Designing a minibinder against a chitin-binding type-3 domain-containing protein

The target is a chitin-binding type-3 domain-containing protein from Lachnospiraceae, possibly just one domain of it. The site lies near the C-terminal end of the sequence shown and consists mostly of loops, with a mixture of hydrophobic and polar residues.

Target sequence: MSDSDIAVAAYTINLANVTAEPVFHPTGGTYSSEQSVVLSCATSGAVIRYTTDGSTPNSSSPIYSDPIKVASTTTIKAYATASGMNDSAVVSATYTINKDDIYPAWTPNIAYKAGDIVSYNGKNYKCIQAHTSLAGWEPSNVPALWQLQ

The starting binder is a helical miniprotein of 76 residues: QSHFDFDKDMEKIKEKVAAKSDDPEFQAKVEAAYNEIMEFEKSGGIPPPETLEEKGLSYEEIMELYDKALLSMAKQ

Structure prediction before any mutation:
């Protein structure tokens, strides 16, 4: 066996002894509501560590044990470890949460109360004072009655 | 005291908006929208002009808000 054959074999063995990368369920993307993110790893007995602030996870990062609630735009990074194996690469998923579907669309001729939240043109507005909405008084036009969130 | 006189200023706005078209259907819609706004004011269902002034709107801005409401309601 030549020295180059030994080096190729060692490289091949090292690649085959790598913990599988975590998989995100659902995948990253844009969503209209809060997501419950499940991490899985194909390597039996693997431990998954992660961050939710976009930083690179390390051995001090929390261990995945329960679905991760993602209620606002979040980047999750994760990697997996297993006894006797090389760590997986760090993988990343970004969840953009657009909450337009959580709040009803602003509609004219509706009696709103202070604190009511509506969606209008991709933004959320909170009613400042009780009133009946009028056509032409869309939330973006009346900051005296609607607070942009 | 508010500078916005609801009855007087809404009559001016109705006349201004109605003048935008001679179409009888538009004229009828302007009158219907005007009557609805006046009824909301009597019932307390719309924001009082005093509240808008307290939030910093000028007389001209308040006039424009009611003009826009009337026109928008008439075009629906």

All structures here are computed, and every verdict on binding is a prediction drawn from them rather than a measurement. Each mutant is made from the baseline, meaning the best design so far, and compared with it. The first baseline is the starting binder, which cannot be placed on the target with confidence.

Should the binder carry T51Y, in helix 3, its affinity is predicted to fall. Neither version settles into a reliable pose, so there are no contacts to explain the loss. Thr51 stays.

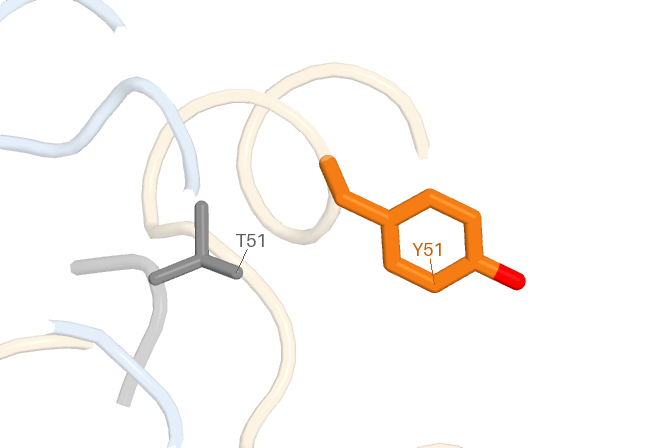
T51Y, with the old binder laid onto the new pose and no target residue near enough to draw; close-ups show old side chains in gray, new ones in orange and target residues in blue. Each close-up shows one of several predicted models, with close polar atoms joined by dashes; only those that persist from model to model count as bonds in the text.

L65V, in helix 4, seems to hurt predicted binding. Valine is a carbon shorter than leucine, but with both poses uncertain the cause is unknown. The baseline is unchanged.

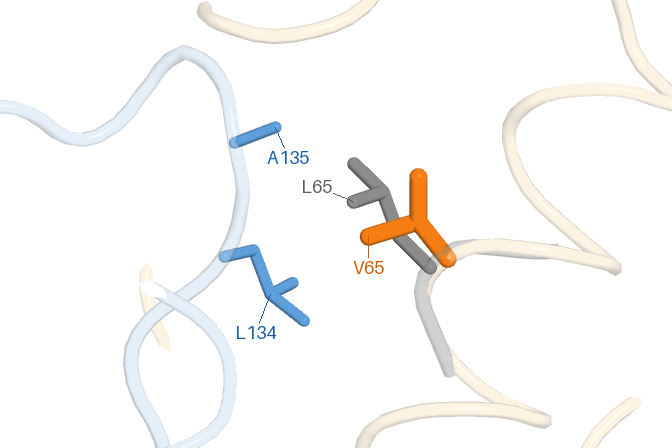
L65V with target Leu134 and Ala135, the old binder laid onto the new pose.

Under L52F, in helix 3, modelled binding is greatly improved. A credible pose now emerges, with binder Phe52 resting against target Trp137, Ala144 and Leu145. The broad aromatic ring probably covers this hydrophobic patch more fully than leucine can, anchoring the binder. This mutant becomes the baseline.

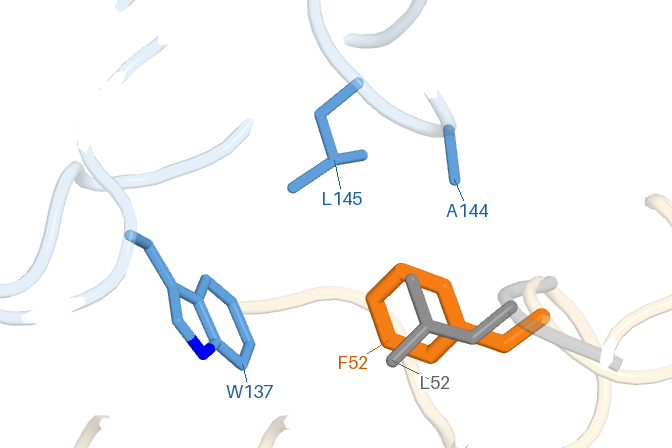
L52F with target Trp137, Ala144 and Leu145.

Computed against the baseline, K12R in helix 1 together with F40Q in helix 2 is positive for binding. Binder position 12 has no persistent contact as either residue. Binder Phe40 touches target Thr132 and Leu134, whereas Gln40 keeps only Thr132, and binder Pro47 gains a contact with target Gln129. An amide may suit the polar threonine better than a ring does, but the two mutations cannot be credited separately. Both are carried forward.

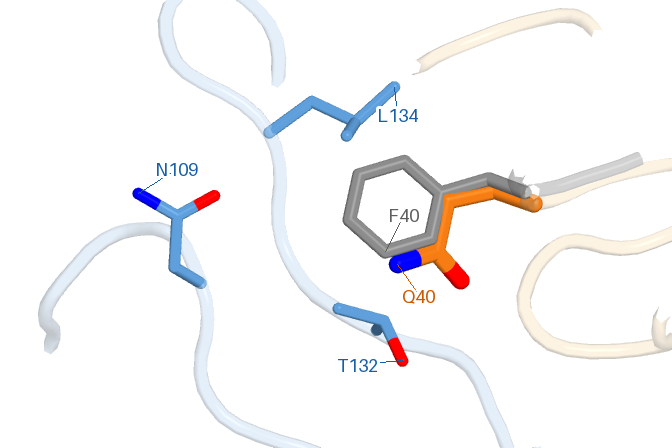
F40Q with target Asn109, Thr132 and Leu134.

Should the binder carry L65I, its affinity is expected to fall sharply. Binder Leu65 lies against target Trp137 and Val142, and its backbone hydrogen-bonds to that tryptophan. Isoleucine keeps the tryptophan interactions but loses the valine. Binder Lys68 also leaves target Gly136, and binder Pro47 trades target Gln129 for Trp137. Since leucine and isoleucine are isomers, shape is the likely issue: branching next to the backbone changes where the bulk sits. Leu65 stays.

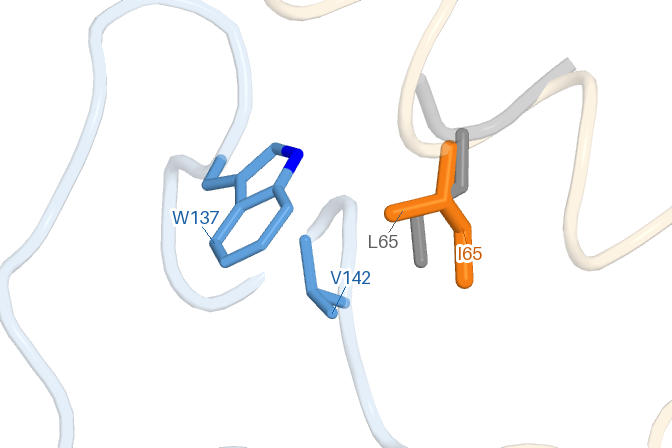
L65I with target Trp137 and Val142.

L65V, tried again on this baseline, seems to hurt predicted binding badly. Valine holds none of leucine's contacts with target Trp137 and Val142, and the pose shifts. Binder Gln40, Pro47 and Phe52 part from target Thr132, Gln129 and Trp137, respectively. This suggests that the leucine, which is retained, helps seat the whole binder.

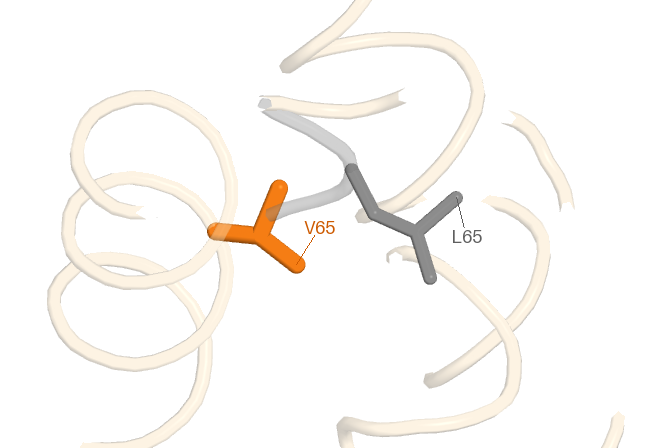
L65V, with the old binder laid onto the new pose and no target residue near enough to draw.

Modelled binding under I46Y is severely impaired. Binder Ile46, in the loop between helices 2 and 3, nestles against target Leu134 and Trp137. With tyrosine there is no dependable pose, perhaps because a long ring with a polar tip cannot fit that nonpolar space. The mutation is dropped.

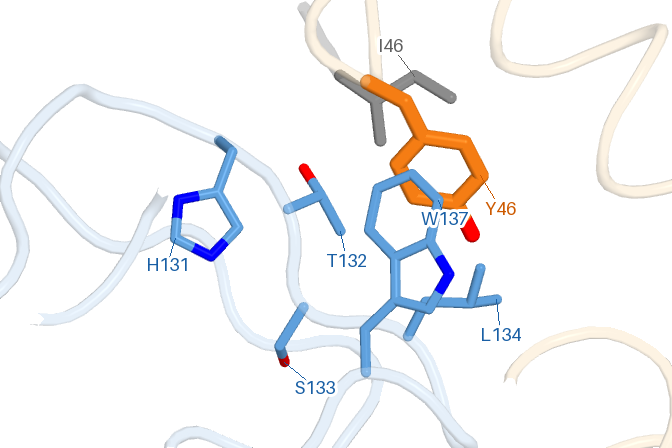
I46Y with target His131, Thr132, Ser133, Leu134 and Trp137.

Against the baseline, the computed outcome of I46M is strongly negative for binding. Methionine touches target Leu134 and Trp137 just as isoleucine does, so the contacts do not explain the loss. Its flexible chain may fit less snugly than a compact, branched one. Ile46 stays.

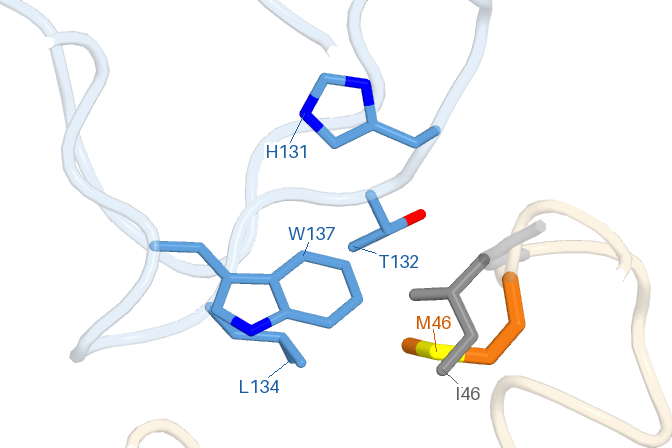
I46M with target His131, Thr132, Leu134 and Trp137.

Should the binder carry I46Q, its predicted affinity falls steeply. The binder can no longer be placed reliably. Burying an amide against target Leu134 and Trp137 would probably cost hydrogen bonds to water with little in return. The baseline stands.

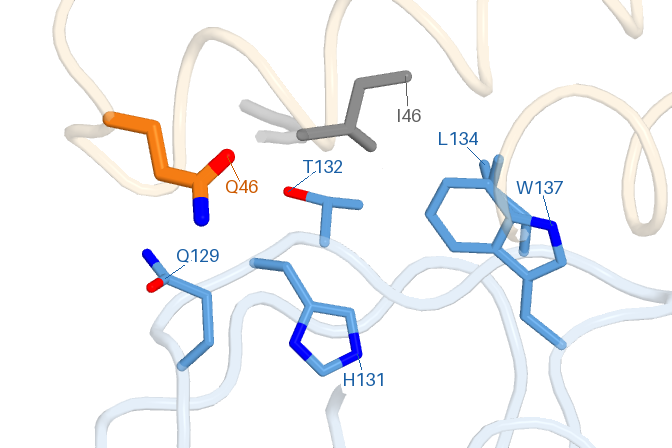
I46Q laid onto the earlier pose, with target Gln129, His131, Thr132, Leu134 and Trp137.

Q40S appears to do considerable harm to modelled binding. Binder Gln40 reaches target Thr132, while serine has no lasting contact, and binder Pro47 switches from target Gln129 to Trp137. Serine is polar too, but presumably too short to span the gap. Gln40 is kept.

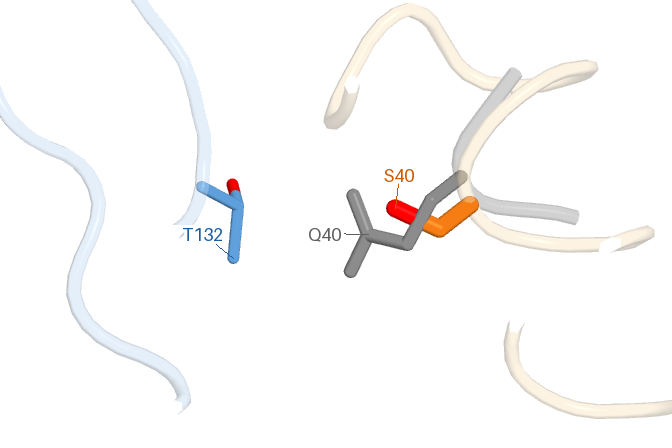
Q40S with target Thr132.

Under T51Y on the present baseline, predicted binding is improved. Binder Thr51 touches only target Gln129. Tyrosine keeps that contact, extends to target Ala144 and Leu145, and hydrogen-bonds to the backbone of that alanine. These gains plausibly outweigh binder Pro47 losing target Gln129. The same mutation is unfavorable in the starting binder, so its value depends on context, perhaps on an established pose that points the ring at the target. This mutant becomes the baseline.

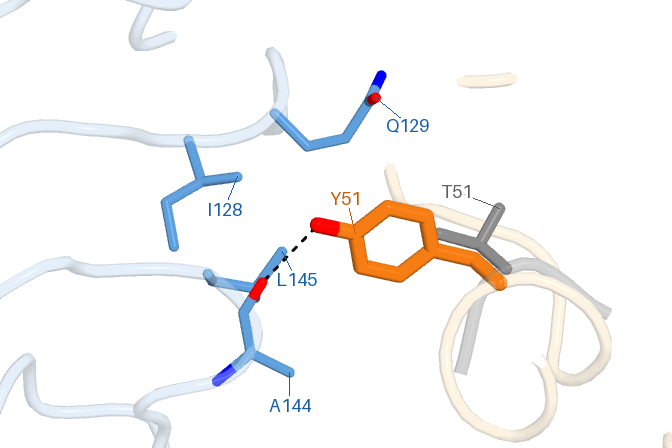
T51Y with target Ile128, Gln129, Ala144 and Leu145.

Computed against the new baseline, I37A in helix 2 combined with I46M is strongly negative for binding. Binder Ile37 only grazes target Leu134, and alanine loses even that. Binder Met46 keeps target Trp137 but gives up Leu134, and binder Gln76 leaves target Ala135. Given its earlier result, I46M could account for the loss, leaving the effect of I37A unknown. Neither is kept.

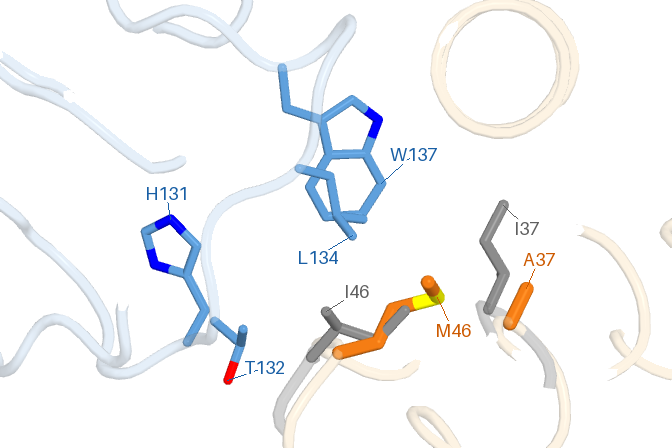
I46M and I37A with target His131, Thr132, Leu134 and Trp137.

Should the binder carry Q40Y along with M73W in helix 4, its affinity is predicted to fall. Binder Tyr40 adds target Leu134 to the existing Thr132 contact, and binder Trp73 touches that leucine as methionine does. The contacts give no clear explanation; two large rings might crowd the same leucine, but neither can be blamed alone. Both are set aside.

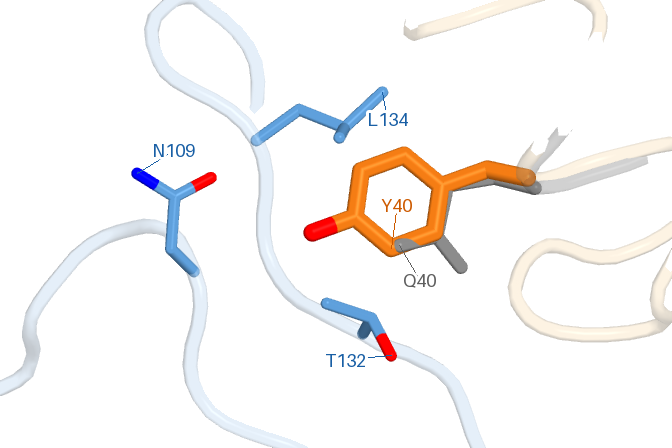
Q40Y with target Asn109, Thr132 and Leu134.

Y51L seems to hurt computed binding greatly. Binder Tyr51 spans target Gln129, Ala144 and Leu145, whereas the leucine mutant has no trustworthy pose. Leucine lacks both the ring and the hydroxyl, so hydrophobicity alone is apparently not enough here. Tyr51 stays.

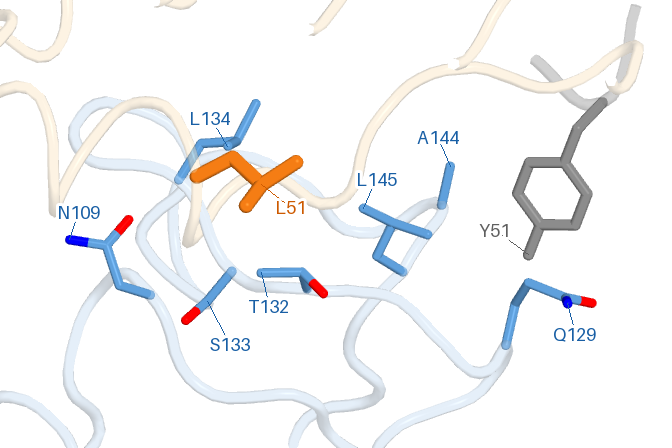
Y51L laid onto the earlier pose, with target residues including Gln129, Ala144 and Leu145.

Predicted binding under Q40E is roughly preserved. Glutamate has nearly the shape of glutamine and meets target Thr132 as well, suggesting that reach matters more than charge at this position. With no clear gain, the baseline keeps Gln40.

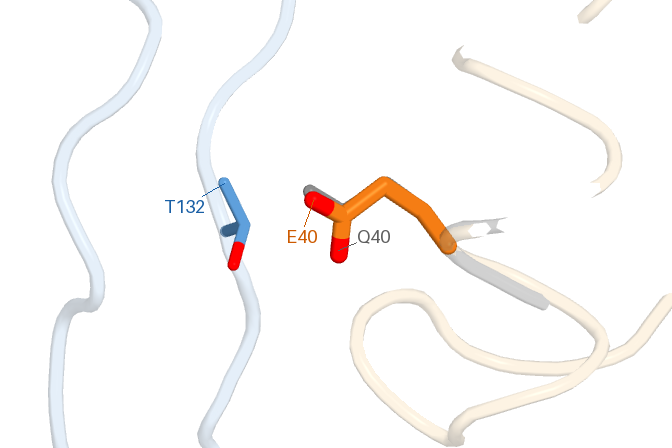
Q40E with target Thr132.

Compared with the baseline, I46T is computed to be strongly negative for binding. The pose becomes uncertain. Threonine branches as isoleucine does, but it is smaller and polar, and probably covers target Leu134 and Trp137 poorly. The mutation is discarded.

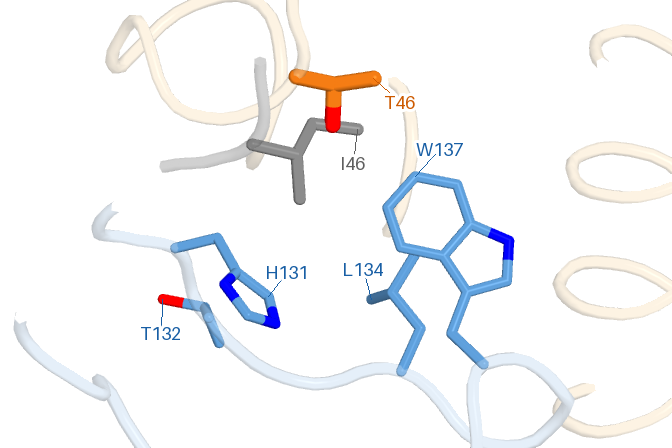
I46T laid onto the earlier pose, with target His131, Thr132, Leu134 and Trp137.

Should the binder carry L65F, its affinity is expected to drop markedly. In this baseline, binder Leu65 touches target Val142 and makes its backbone hydrogen bond to target Trp137. Phenylalanine keeps both and also leans on the tryptophan, so the contacts do not account for the result. The ring may simply be too bulky for a close fit. Leu65 remains.

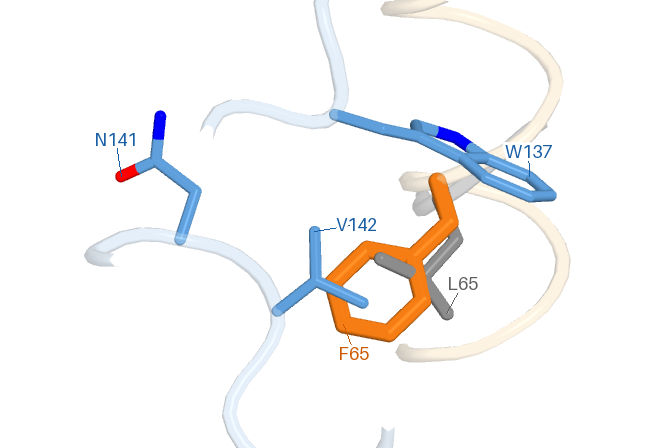
L65F with target Trp137, Asn141 and Val142.

F52A paired with K68Y in helix 4 seems to damage predicted binding severely. In the baseline, binder Phe52 covers target Trp137, Ala144 and Leu145, and binder Lys68 lies against target Gly136; the mutant has no convincing pose. Removing the aromatic anchor is a plausible cause, though the new tyrosine could contribute. Neither mutation is adopted.

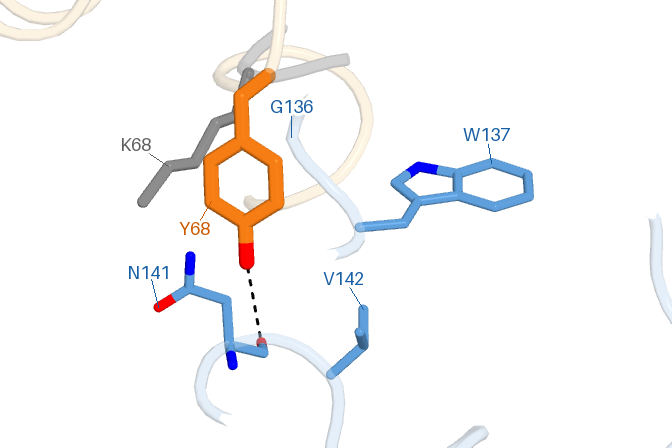
K68Y with target Gly136, Trp137, Asn141 and Val142.

The best design overall carries K12R, F40Q, T51Y and L52F. It has a confidently modelled interface and is predicted to bind far better than the starting binder.

Final sequence: QSHFDFDKDMERIKEKVAAKSDDPEFQAKVEAAYNEIMEQEKSGGIPPPEYFEEKGLSYEEIMELYDKALLSMAKQ

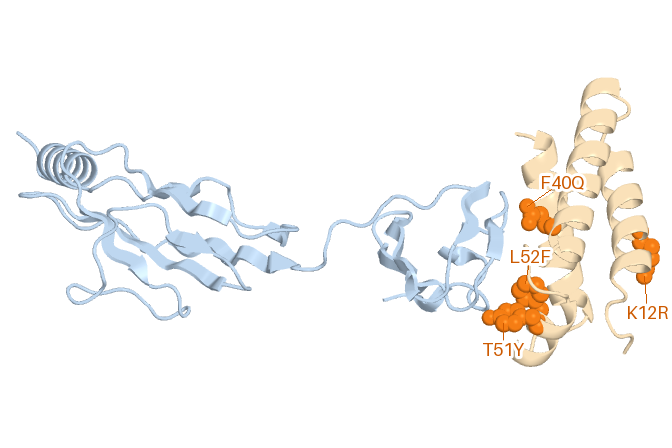
The final complex, with the target pale blue, the binder pale orange and the side chains that differ from the start as orange spheres.

The predictions favor a binder that surrounds target Trp137 and its hydrophobic neighbors with closely fitting side chains. Helix 3 does best with two aromatics: phenylalanine at binder position 52, covering target Trp137, Ala144 and Leu145, and beside it tyrosine at 51, adding packing and a hydrogen bond to the backbone of target Ala144. Isoleucine is favored at binder position 46, against target Leu134 and Trp137, and leucine at 65, against target Val142. At binder position 40, glutamine or glutamate supplies the reach to target Thr132.

Around this core, binder Gly45 forms a backbone-to-backbone hydrogen bond with target Thr132, and binder Pro47, Lys55, Tyr66, Lys68, Ala69, Ser72, Met73 and Gln76 add packing, though none is tested alone. The predictions argue against polar, aromatic or more flexible replacements at binder position 46, beta-branched or aromatic ones at 65, leucine at 51 and a side chain as short as serine at 40. They favor matching the shape of each spot over simply adding hydrophobic bulk.